# A nanobody against Replication factor A protein 3, swap by swap

The surface this nanobody covers on its target, Replication factor A protein 3 from Pezizomycotina, is mostly a helix rich in alanine and valine, bordered by strands and loops that carry charged side chains. All structures and binding changes here are computed from predicted interfaces, not measured.

Target sequence: MSEATPRILASHLEQFSHRSVRIVGRVRQLRGETGTIDAGGQITCHLTRDTHWQLNHAFEIIGKVQQDLSVKVLASTDMGPEGNIDFSAVEAVVEATHRHHEIFYEKEQ

Starting nanobody: QVQLQESGGGLVQPGSSLRLSCAASGFTFEKALMHWVRQAPGKGPEWVSIISWDGDFKNYATSVKGRFSISRDNPSKTLYLQMNSLRPEDSAVYYCARLTDDKEFLAFVLRSYDYRGQGTQVTVSS

Predicted complex (target, then binder):
Amino acid sequence: MSEATPRILASHLEQFSHRSVRIVGRVRQLRGETGTIDAGGQITCHLTRDTHWQLNHAFEIIGKVQQDLSVKVLASTDMGPEGNIDFSAVEAVVEATHRHHEIFYEKEQ
Amino acid sequence: QVQLQESGGGLVQPGSSLRLSCAASGFTFEKALMHWVRQAPGKGPEWVSIISWDGDFKNYATSVKGRFSISRDNPSKTLYLQMNSLRPEDSAVYYCARLTDDKEFLAFVLRSYDYRGQGTQVTVSS
């Protein structure tokens, strides 16, 4: 996919600690400047005042994985109500890209 | 120019099998994730299955898991879908599609697939 920012699921957080990532997921919880996005598991996210999440919408976020495996959100794009997205399909594609990391993530070279 | 040609559909009875083929040209087939999508009249596109470029990772929509099998032959640049135990709800036009970059990923996520072939009609009726 993108050479600069890999797409991940919740299961990949540990191996991408301290890195910037992309996540496509469903917003499940919002409280203050903290929210939860579901992308093959729940991910705690730290938002900014400019972050305009909506419960039960799909979002693509760009964020930095923290040491505690939360994600600091740097940018987000609303993809509409979660019913617009087949998340099992998205999760299958993201997992497939990690099975072929030499091809998709060759930019570490 | 990317070209995908689907074939192997037909009119069959419930419980039958069909094998779909997708002939690919115009891109490096063996470096592409490939997937099947189907579209029934009056419905939005529905993802069916995905396969990694070397075939070692495969996944399926829950509605077809256990009945459908995806495969590929990289030397002949051909993608396959073996469909067993067909049901009336499997009736649709079936399309193959590739996924190589962010544009194609976003099209996949938003279900705004850019079909490159005519698709192949599968009709399952009693």
């Amino acid at each position: 996919m993108s050479e600069a920012t890999p797409r991940i699921l919740a299961s990949h957080l540990e191996q991408f600690s301290h890195r910037s990532v992309r996540i496509v997921g469903r917003v499940r919880q919002l409280r203050g400047e903290t929210g939860t996005i579901d992308a093959g598991g729940q991910i705690t996210c730290h938002l900014t005042r400019d972050t305009h999440w909506q419960l039960n919408h799909a979002f693509e976020i760009i964020g930095k994985v923290q040491q505690d495996l939360s994600v600091k959100v740097l940018a987000s794009t609303d993809m509409g109500p979660e019913g617009n997205i087949d998340f099992s399909a998205v999760e299958a594609v993201v997992e497939a890209t990690h099975r072929h990391h030499e091809i998709f993530y060759e930019k570490e070279q | 120019q990317v070209q995908l040609q689907e074939s192997g559909g037909g009119l069959v009875q419930p419980g039958s099998s069909l094998r779909l083929s997708c002939a690919a040209s115009g891109f490096t087939f063996e470096k592409a994730l490939m997937h099947w999508v189907r579209q029934a009249p009056g419905k939005g596109p529905e993802w069916v299955s995905i396969i990694s470029w070397d075939g070692d990772f495969k996944n399926y929509a829950t509605s077809v898991k256990g009945r459908f099998s995806i495969s590929r032959d990289n030397p002949s640049k051909t993608l396959y879908l073996q469909m067993n135990s067909l049901r009336p709800e499997d009736s649709a036009v079936y399309y193959c599609a590739r996924l190589t970059d962010d544009k194609e990923f976003l099209a996949f996520v938003l279900r705004s697939y850019d079909y490159r072939g005519q698709g192949t009609q599968v009709t399952v009726s009693s």

Numbering is sequential along each chain, without an antibody scheme. Every swap is in the binder, whose recognition loops are CDR1, CDR2 and CDR3. Each mutant is made from and compared with the baseline, the best design so far.

## p.Leu33Val and p.Ile50Phe

Might p.Leu33Val with p.Ile50Phe be expected to bind more poorly?

Result: Yes, far poorer binding is expected. In the baseline, CDR1 Leu33 rests on target Ala96 and CDR2 Ile50 on target Val93. The mutant cannot be placed reliably, so its contacts offer no explanation.

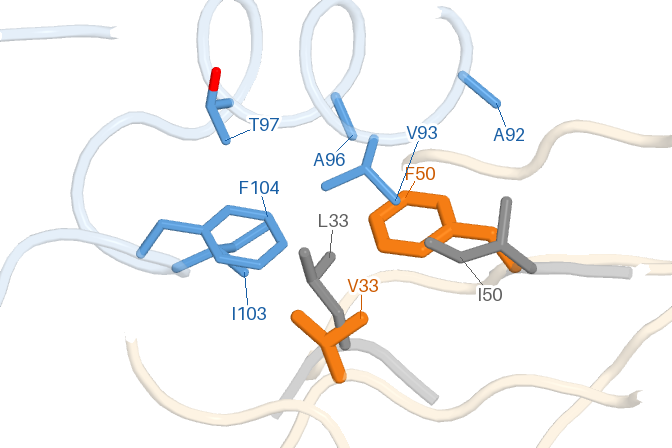
Swaps p.Leu33Val and p.Ile50Phe, old side chains gray and new orange, with target residues including Val93 and Ala96 in blue. Throughout, dashed lines are the polar contacts of just the one model drawn; the description keeps to bonds found in a majority of the models.

## p.Phe57Tyr and p.Leu110Phe

Do p.Phe57Tyr and p.Leu110Phe leave binding unchanged?

Result: No, predicted binding goes up, and both join the baseline. CDR2 Tyr57 adds a hydroxyl and keeps target Glu95, Ala96 and Arg99 as partners. CDR3 Phe110 settles against target Met79, which leucine only grazes. Either swap could supply the gain.

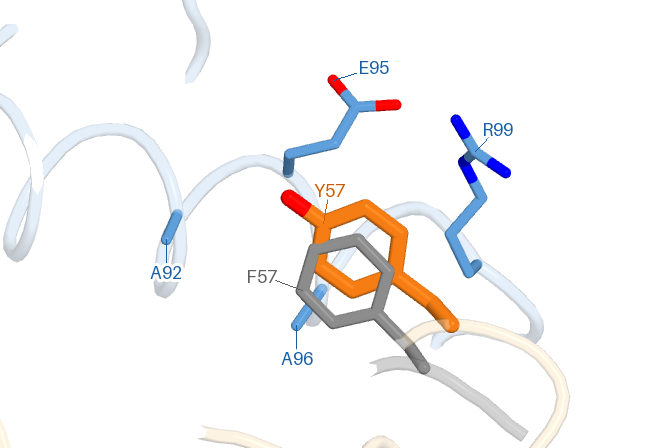
Swap p.Phe57Tyr with target Glu95, Ala96 and Arg99.

## p.Phe105Glu and p.Arg111Lys

Give me a call on p.Phe105Glu with p.Arg111Lys: keep, cut, or indifferent?

Result: Cut; modelled binding worsens greatly. CDR3 Phe105 lies against target Arg7, Val24, Val93 and Val94. Glutamate forms a salt bridge with that arginine but abandons the valines, probably a poor trade. Binder Lys111 finds no lasting partner, and the nanobody shifts.

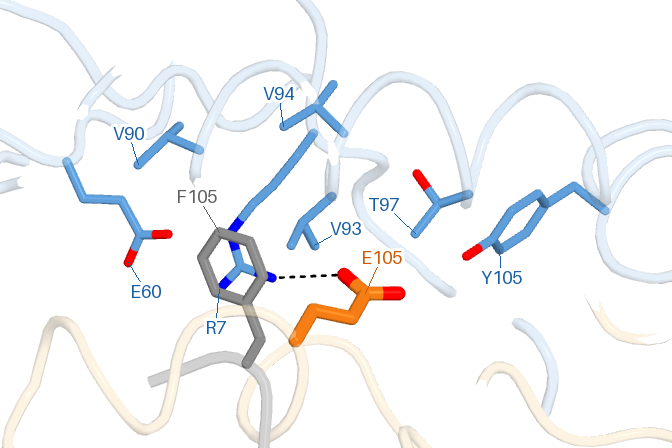
Swap p.Phe105Glu with target Arg7, Val93 and Val94.

## p.Asp54Ser and p.Leu99Ile

Should we expect poorer binding from p.Asp54Ser with p.Leu99Ile?

Result: No; this mutant should bind better, and becomes the baseline. CDR2 Ser54 brushes target His100, replacing a charge with no steady partner. CDR3 Ile99, like leucine, meets target Val93. The contacts change too little to explain the gain.

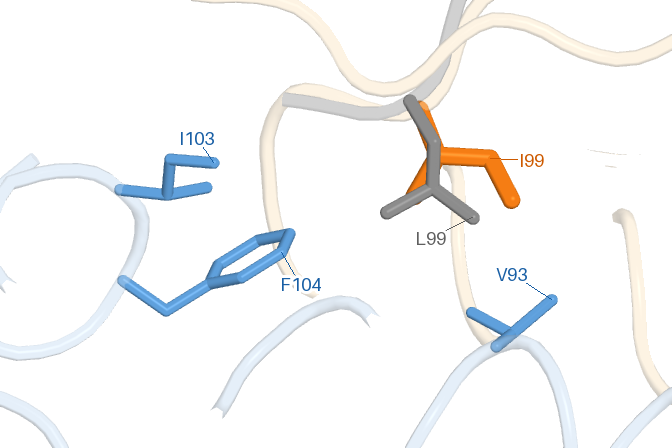
Swap p.Leu99Ile with target Val93, Ile103 and Phe104.

## p.Phe105Gln

Does p.Phe105Gln leave binding unchanged?

Result: No, computed binding goes down. Glutamine hydrogen-bonds to target Arg7 and Thr97 and still touches Val93, but loses Val24 and Val94. The polar bonds apparently cannot repay the ring's hydrophobic packing.

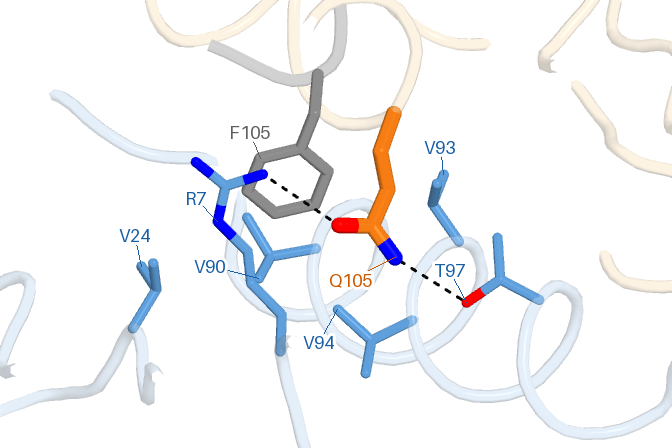
Swap p.Phe105Gln with target Arg7, Val93 and Thr97.

## p.Ile50Gln

Your call on p.Ile50Gln: keep, cut, or indifferent?

Result: Cut; predicted binding falls sharply. Glutamine leaves target Val93 to hydrogen-bond with the backbone of Ala92. The nanobody moves, and its Phe108 loses target Val90. A polar amide seems ill suited to this nonpolar stretch of helix.

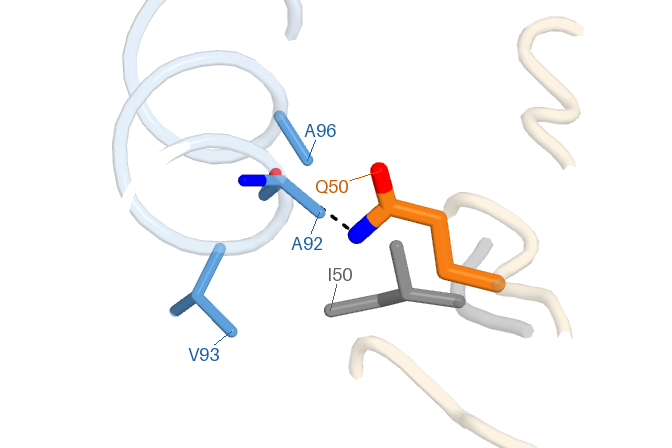
Swap p.Ile50Gln with target Ala92, Val93 and Ala96.

## p.Phe105Tyr and p.Phe108Thr

Might p.Phe105Tyr with p.Phe108Thr bind more poorly?

Result: Yes, much poorer binding is expected. Binder Tyr105 loses target Val24 and Val94. CDR3 Phe108 covers target Ala89, Val90 and Val93, whereas the smaller threonine only skims the surface. Both swaps reduce hydrophobic contact, so either could be responsible.

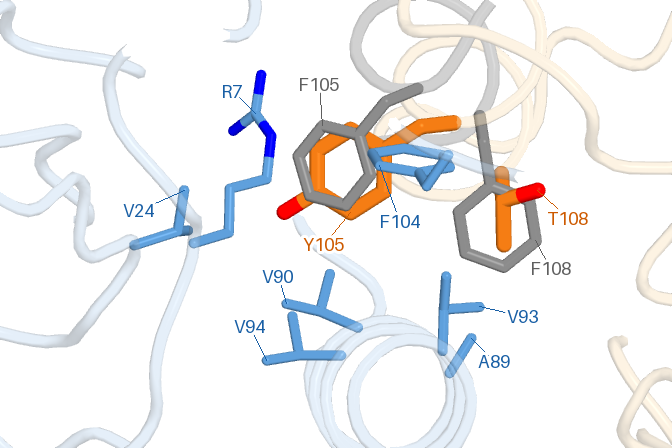
Swaps p.Phe105Tyr and p.Phe108Thr with target Val24, Ala89 and Val93.

## p.Trp53Glu

Is binding unchanged by p.Trp53Glu?

Result: No, predicted binding goes up, and the swap enters the baseline. CDR2 Trp53 leans on target His100, while glutamate has no stable partner. The benefit may be indirect: binder Trp47 gains a hydrogen bond to target Ser88, and binder Val109 a backbone hydrogen bond to target Asp86, although some packing on target Val90 and Val94 is lost.

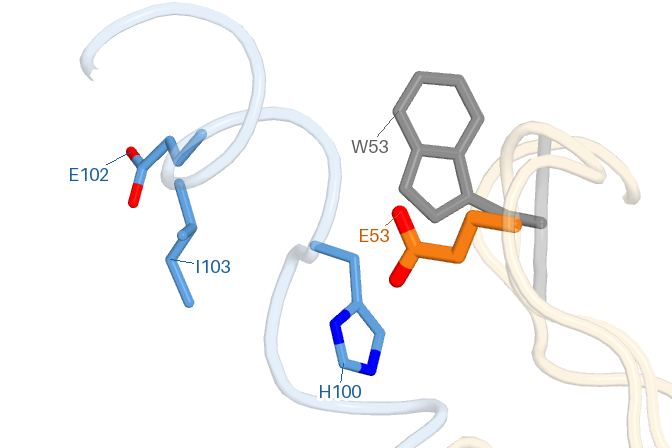
Swap p.Trp53Glu with target His100, Glu102 and Ile103.

## p.Tyr57Leu and p.Phe108Ile

Keep, cut, or indifferent: what about p.Tyr57Leu with p.Phe108Ile?

Result: Cut; modelled binding is far worse. Binder Leu57 trades target Glu95 for Arg99, and binder Ile108 reaches target Ala89 but not Val93. The newly gained hydrogen bonds to target Ser88 and Asp86 vanish. Isoleucine may lack the ring's reach, though the pairing obscures the cause.

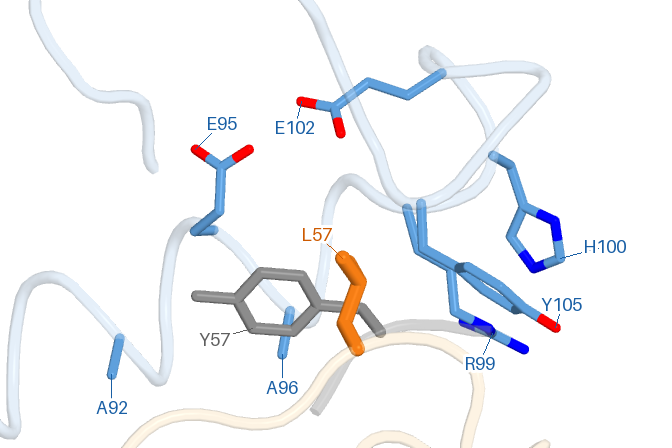
Swap p.Tyr57Leu with target Glu95, Ala96 and Arg99.

## p.Tyr57Val

Might the p.Tyr57Val mutant be expected to bind more poorly?

Result: No; predicted binding is similar, and the baseline keeps tyrosine. Valine holds target Ala96 and exchanges Glu95 for Arg99, while binder Asn59 gains a hydrogen bond to the backbone of target Ala92. A ring appears dispensable here.

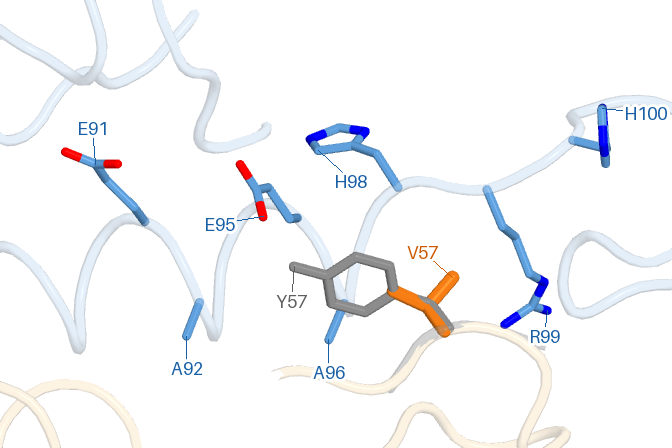
Swap p.Tyr57Val with target Ala92, Ala96 and Arg99.

## p.Asn59Tyr and p.Arg111Asn

Do p.Asn59Tyr and p.Arg111Asn leave binding unchanged?

Result: No, computed binding goes down. CDR2 Asn59 touches target Ala92; tyrosine instead takes over target Glu95 and Ala96 from binder Tyr57 as the nanobody shifts. Replacing CDR3 Arg111 also removes the baseline's salt bridge to target Asp86. Either disturbance could matter.

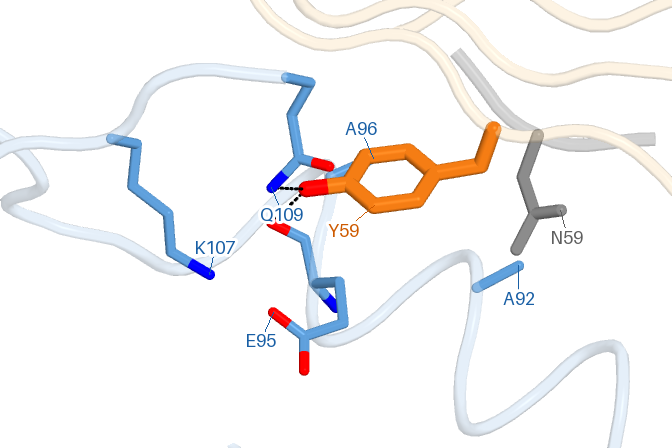
Swap p.Asn59Tyr with target Ala92, Glu95 and Ala96.

## p.Phe105Glu

Give me a call on p.Phe105Glu alone: keep, cut, or indifferent?

Result: Cut; predicted binding worsens greatly. No reliable arrangement emerges, so the new contacts are unknown. The baseline's ring lies against target Arg7, Val24 and Val93, and burying a charge beside those valines is probably costly.

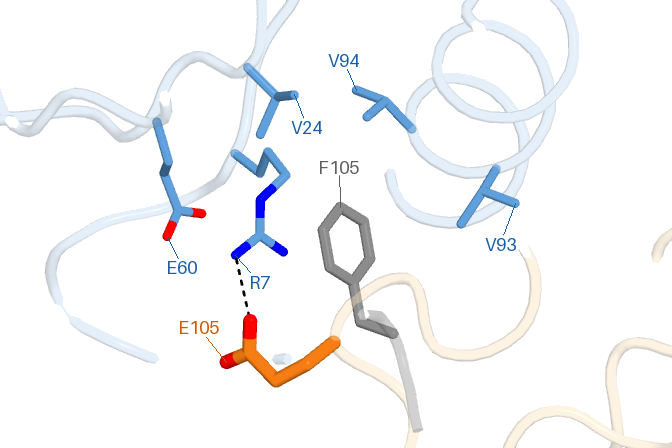
Swap p.Phe105Glu with target Arg7, Val24 and Val93.

## p.Ile50Phe

Would you expect p.Ile50Phe alone to bind more poorly?

Result: Yes, far poorer binding is expected. Isoleucine fits against target Ala92 and Val93, while phenylalanine lands a helical turn away, on Ala96 and Thr97. The nanobody is displaced and its Trp47 loses target Ser88, suggesting that the ring is too bulky.

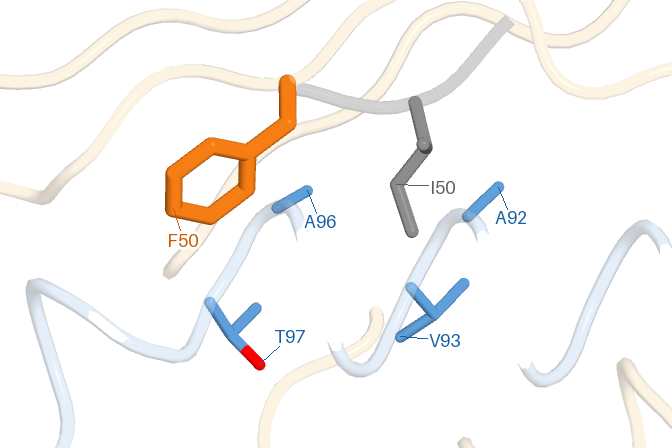
Swap p.Ile50Phe with target Val93, Ala96 and Thr97.

## p.Asp56Pro and p.Ile99His

Does binding stay the same with p.Asp56Pro and p.Ile99His?

Result: No, modelled binding drops steeply. Neither residue at CDR2 position 56 holds the target, and binder His99 only grazes target Val93, where isoleucine sits firmly. Histidine may be too polar, or proline may distort its loop.

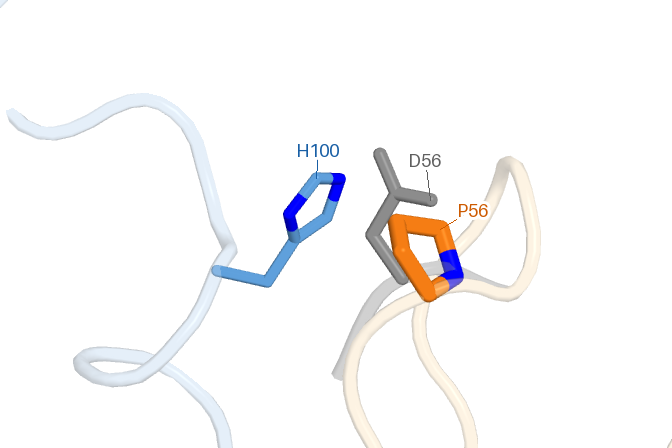
Swap p.Asp56Pro with target His100, the old binder overlaid on the new pose.

## p.Val109Ile

Your call on p.Val109Ile: keep, cut, or indifferent?

Result: Indifferent; predicted binding is flat, so valine stays. Isoleucine at this CDR3 position loses target Ala89 but preserves the contacts with Ile85 and Val90 and the backbone bond to Asp86. The extra carbon seems tolerated.

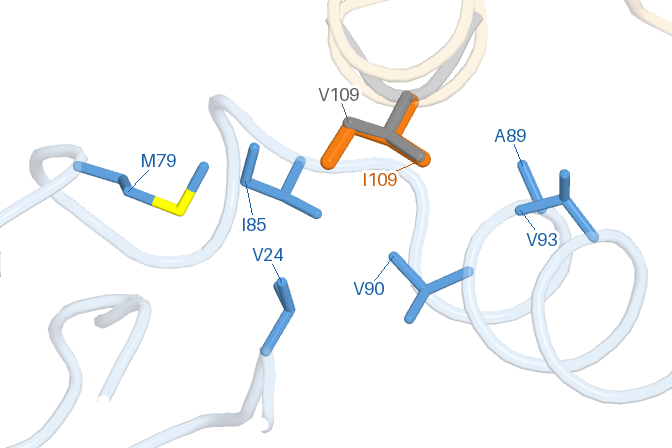
Swap p.Val109Ile with target Ile85, Ala89 and Val90.

## p.Ile50Val and p.Phe108Trp

Might p.Ile50Val with p.Phe108Trp bind more poorly?

Result: Yes, much poorer binding is expected. The binder's shorter Val50 scarcely reaches target Ala92 and Val93. Its Trp108 adds target Val90, but its Trp47 loses target Ser88 and its Phe105 loses target Val24. Underfilling one site or crowding the other could be responsible.

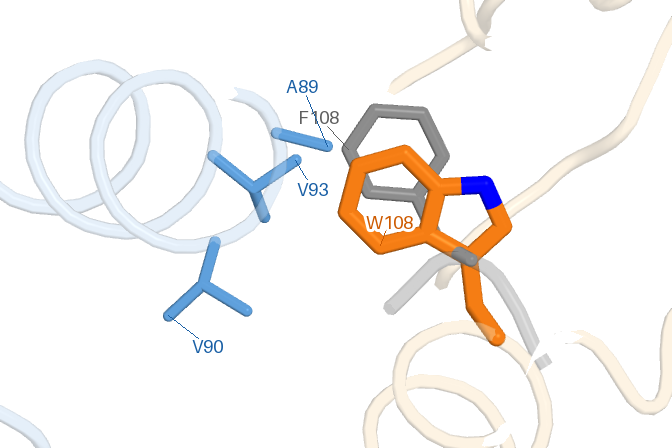
Swap p.Phe108Trp with target Ala89, Val90 and Val93.

## p.Phe105Tyr and p.Arg111Tyr

Do p.Phe105Tyr and p.Arg111Tyr leave binding unchanged?

Result: No, computed binding falls a long way. Binder Tyr105 trades target Val24 for Val94, binder Tyr111 cannot keep the salt bridge to target Asp86, and the nanobody repositions. Both a hydroxyl among valines and the lost charge are plausible costs.

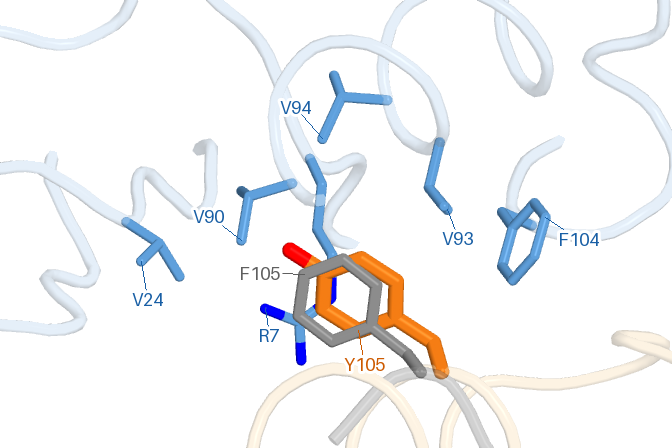
Swap p.Phe105Tyr with target Val24, Val93 and Val94.

## p.Tyr57Phe

Give me a call on p.Tyr57Phe: keep, cut, or indifferent?

Result: Cut; predicted binding worsens. Phenylalanine retains target Glu95 and Ala96 and adds Arg99, yet hydrogen bonds elsewhere, to target Ser88 and Asp86, disappear. Valine also lacks a hydroxyl and is tolerated, so the local contacts do not explain this loss.

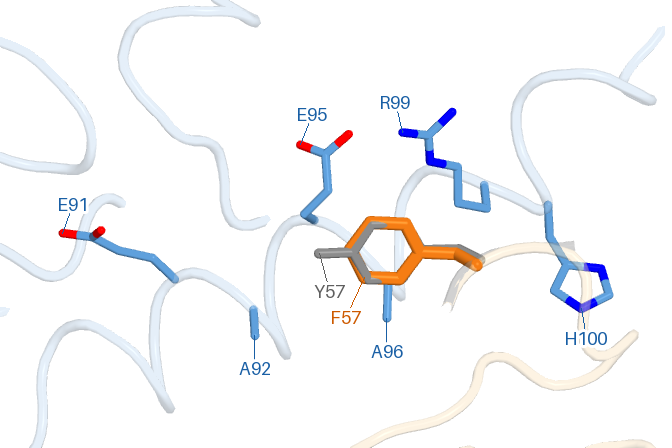
Swap p.Tyr57Phe with target Glu95, Ala96 and Arg99.

## p.Tyr57Phe and p.Arg111Tyr

Should we expect poorer binding from p.Tyr57Phe with p.Arg111Tyr?

Result: Yes, far poorer binding is predicted. Binder Phe57 makes the same contacts as it does alone, while binder Tyr111 merely brushes target Asp86. The drop exceeds that of p.Tyr57Phe by itself, suggesting that arginine's salt bridge matters.

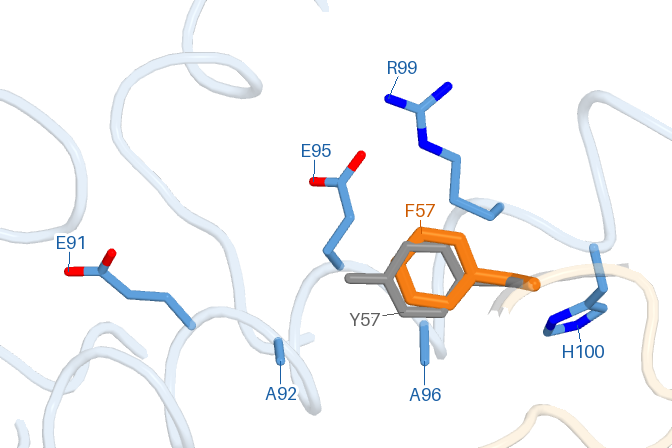
Swap p.Tyr57Phe with target Glu95, Ala96 and Arg99.

## The resulting design and what the target wants

The best design carries p.Trp53Glu, p.Asp54Ser, p.Phe57Tyr, p.Leu99Ile and p.Leu110Phe. It is predicted to bind far better than the start, through a confidently modelled interface.

Final nanobody: QVQLQESGGGLVQPGSSLRLSCAASGFTFEKALMHWVRQAPGKGPEWVSIISESGDYKNYATSVKGRFSISRDNPSKTLYLQMNSLRPEDSAVYYCARITDDKEFLAFVFRSYDYRGQGTQVTVSS

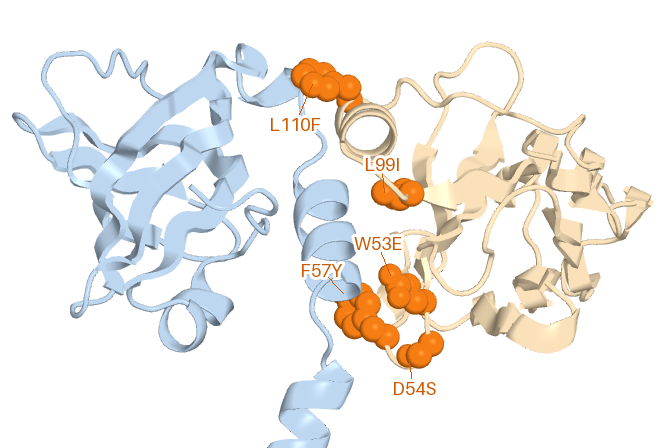
The whole final complex, target pale blue and binder pale orange, with side chains that differ from the start as orange spheres.

The predictions favor closely fitted hydrophobic side chains around target Val93: isoleucine at binder positions 50 and 99, and phenylalanine at 105 and 108. Single swaps support this at 50 and 105, while the evidence at 99 and 108 comes only from pairs. Beside this core, binder Val109 and Phe110 cover the patch around target Ile85, and isoleucine also serves at 109.

At the edges, the favored design matches charges, binder Asp102 with target Arg7 and Arg22, and binder Arg111 with target Asp86. Its framework Trp47 hydrogen-bonds to target Asp86 and Ser88, though binder positions 47 and 102 go untested. Tyrosine or valine suits binder position 57, and glutamate outperforms tryptophan at 53. The predictions argue against polar or charged replacements at 105, a ring or an amide at 50, and giving up the positive charge at 111.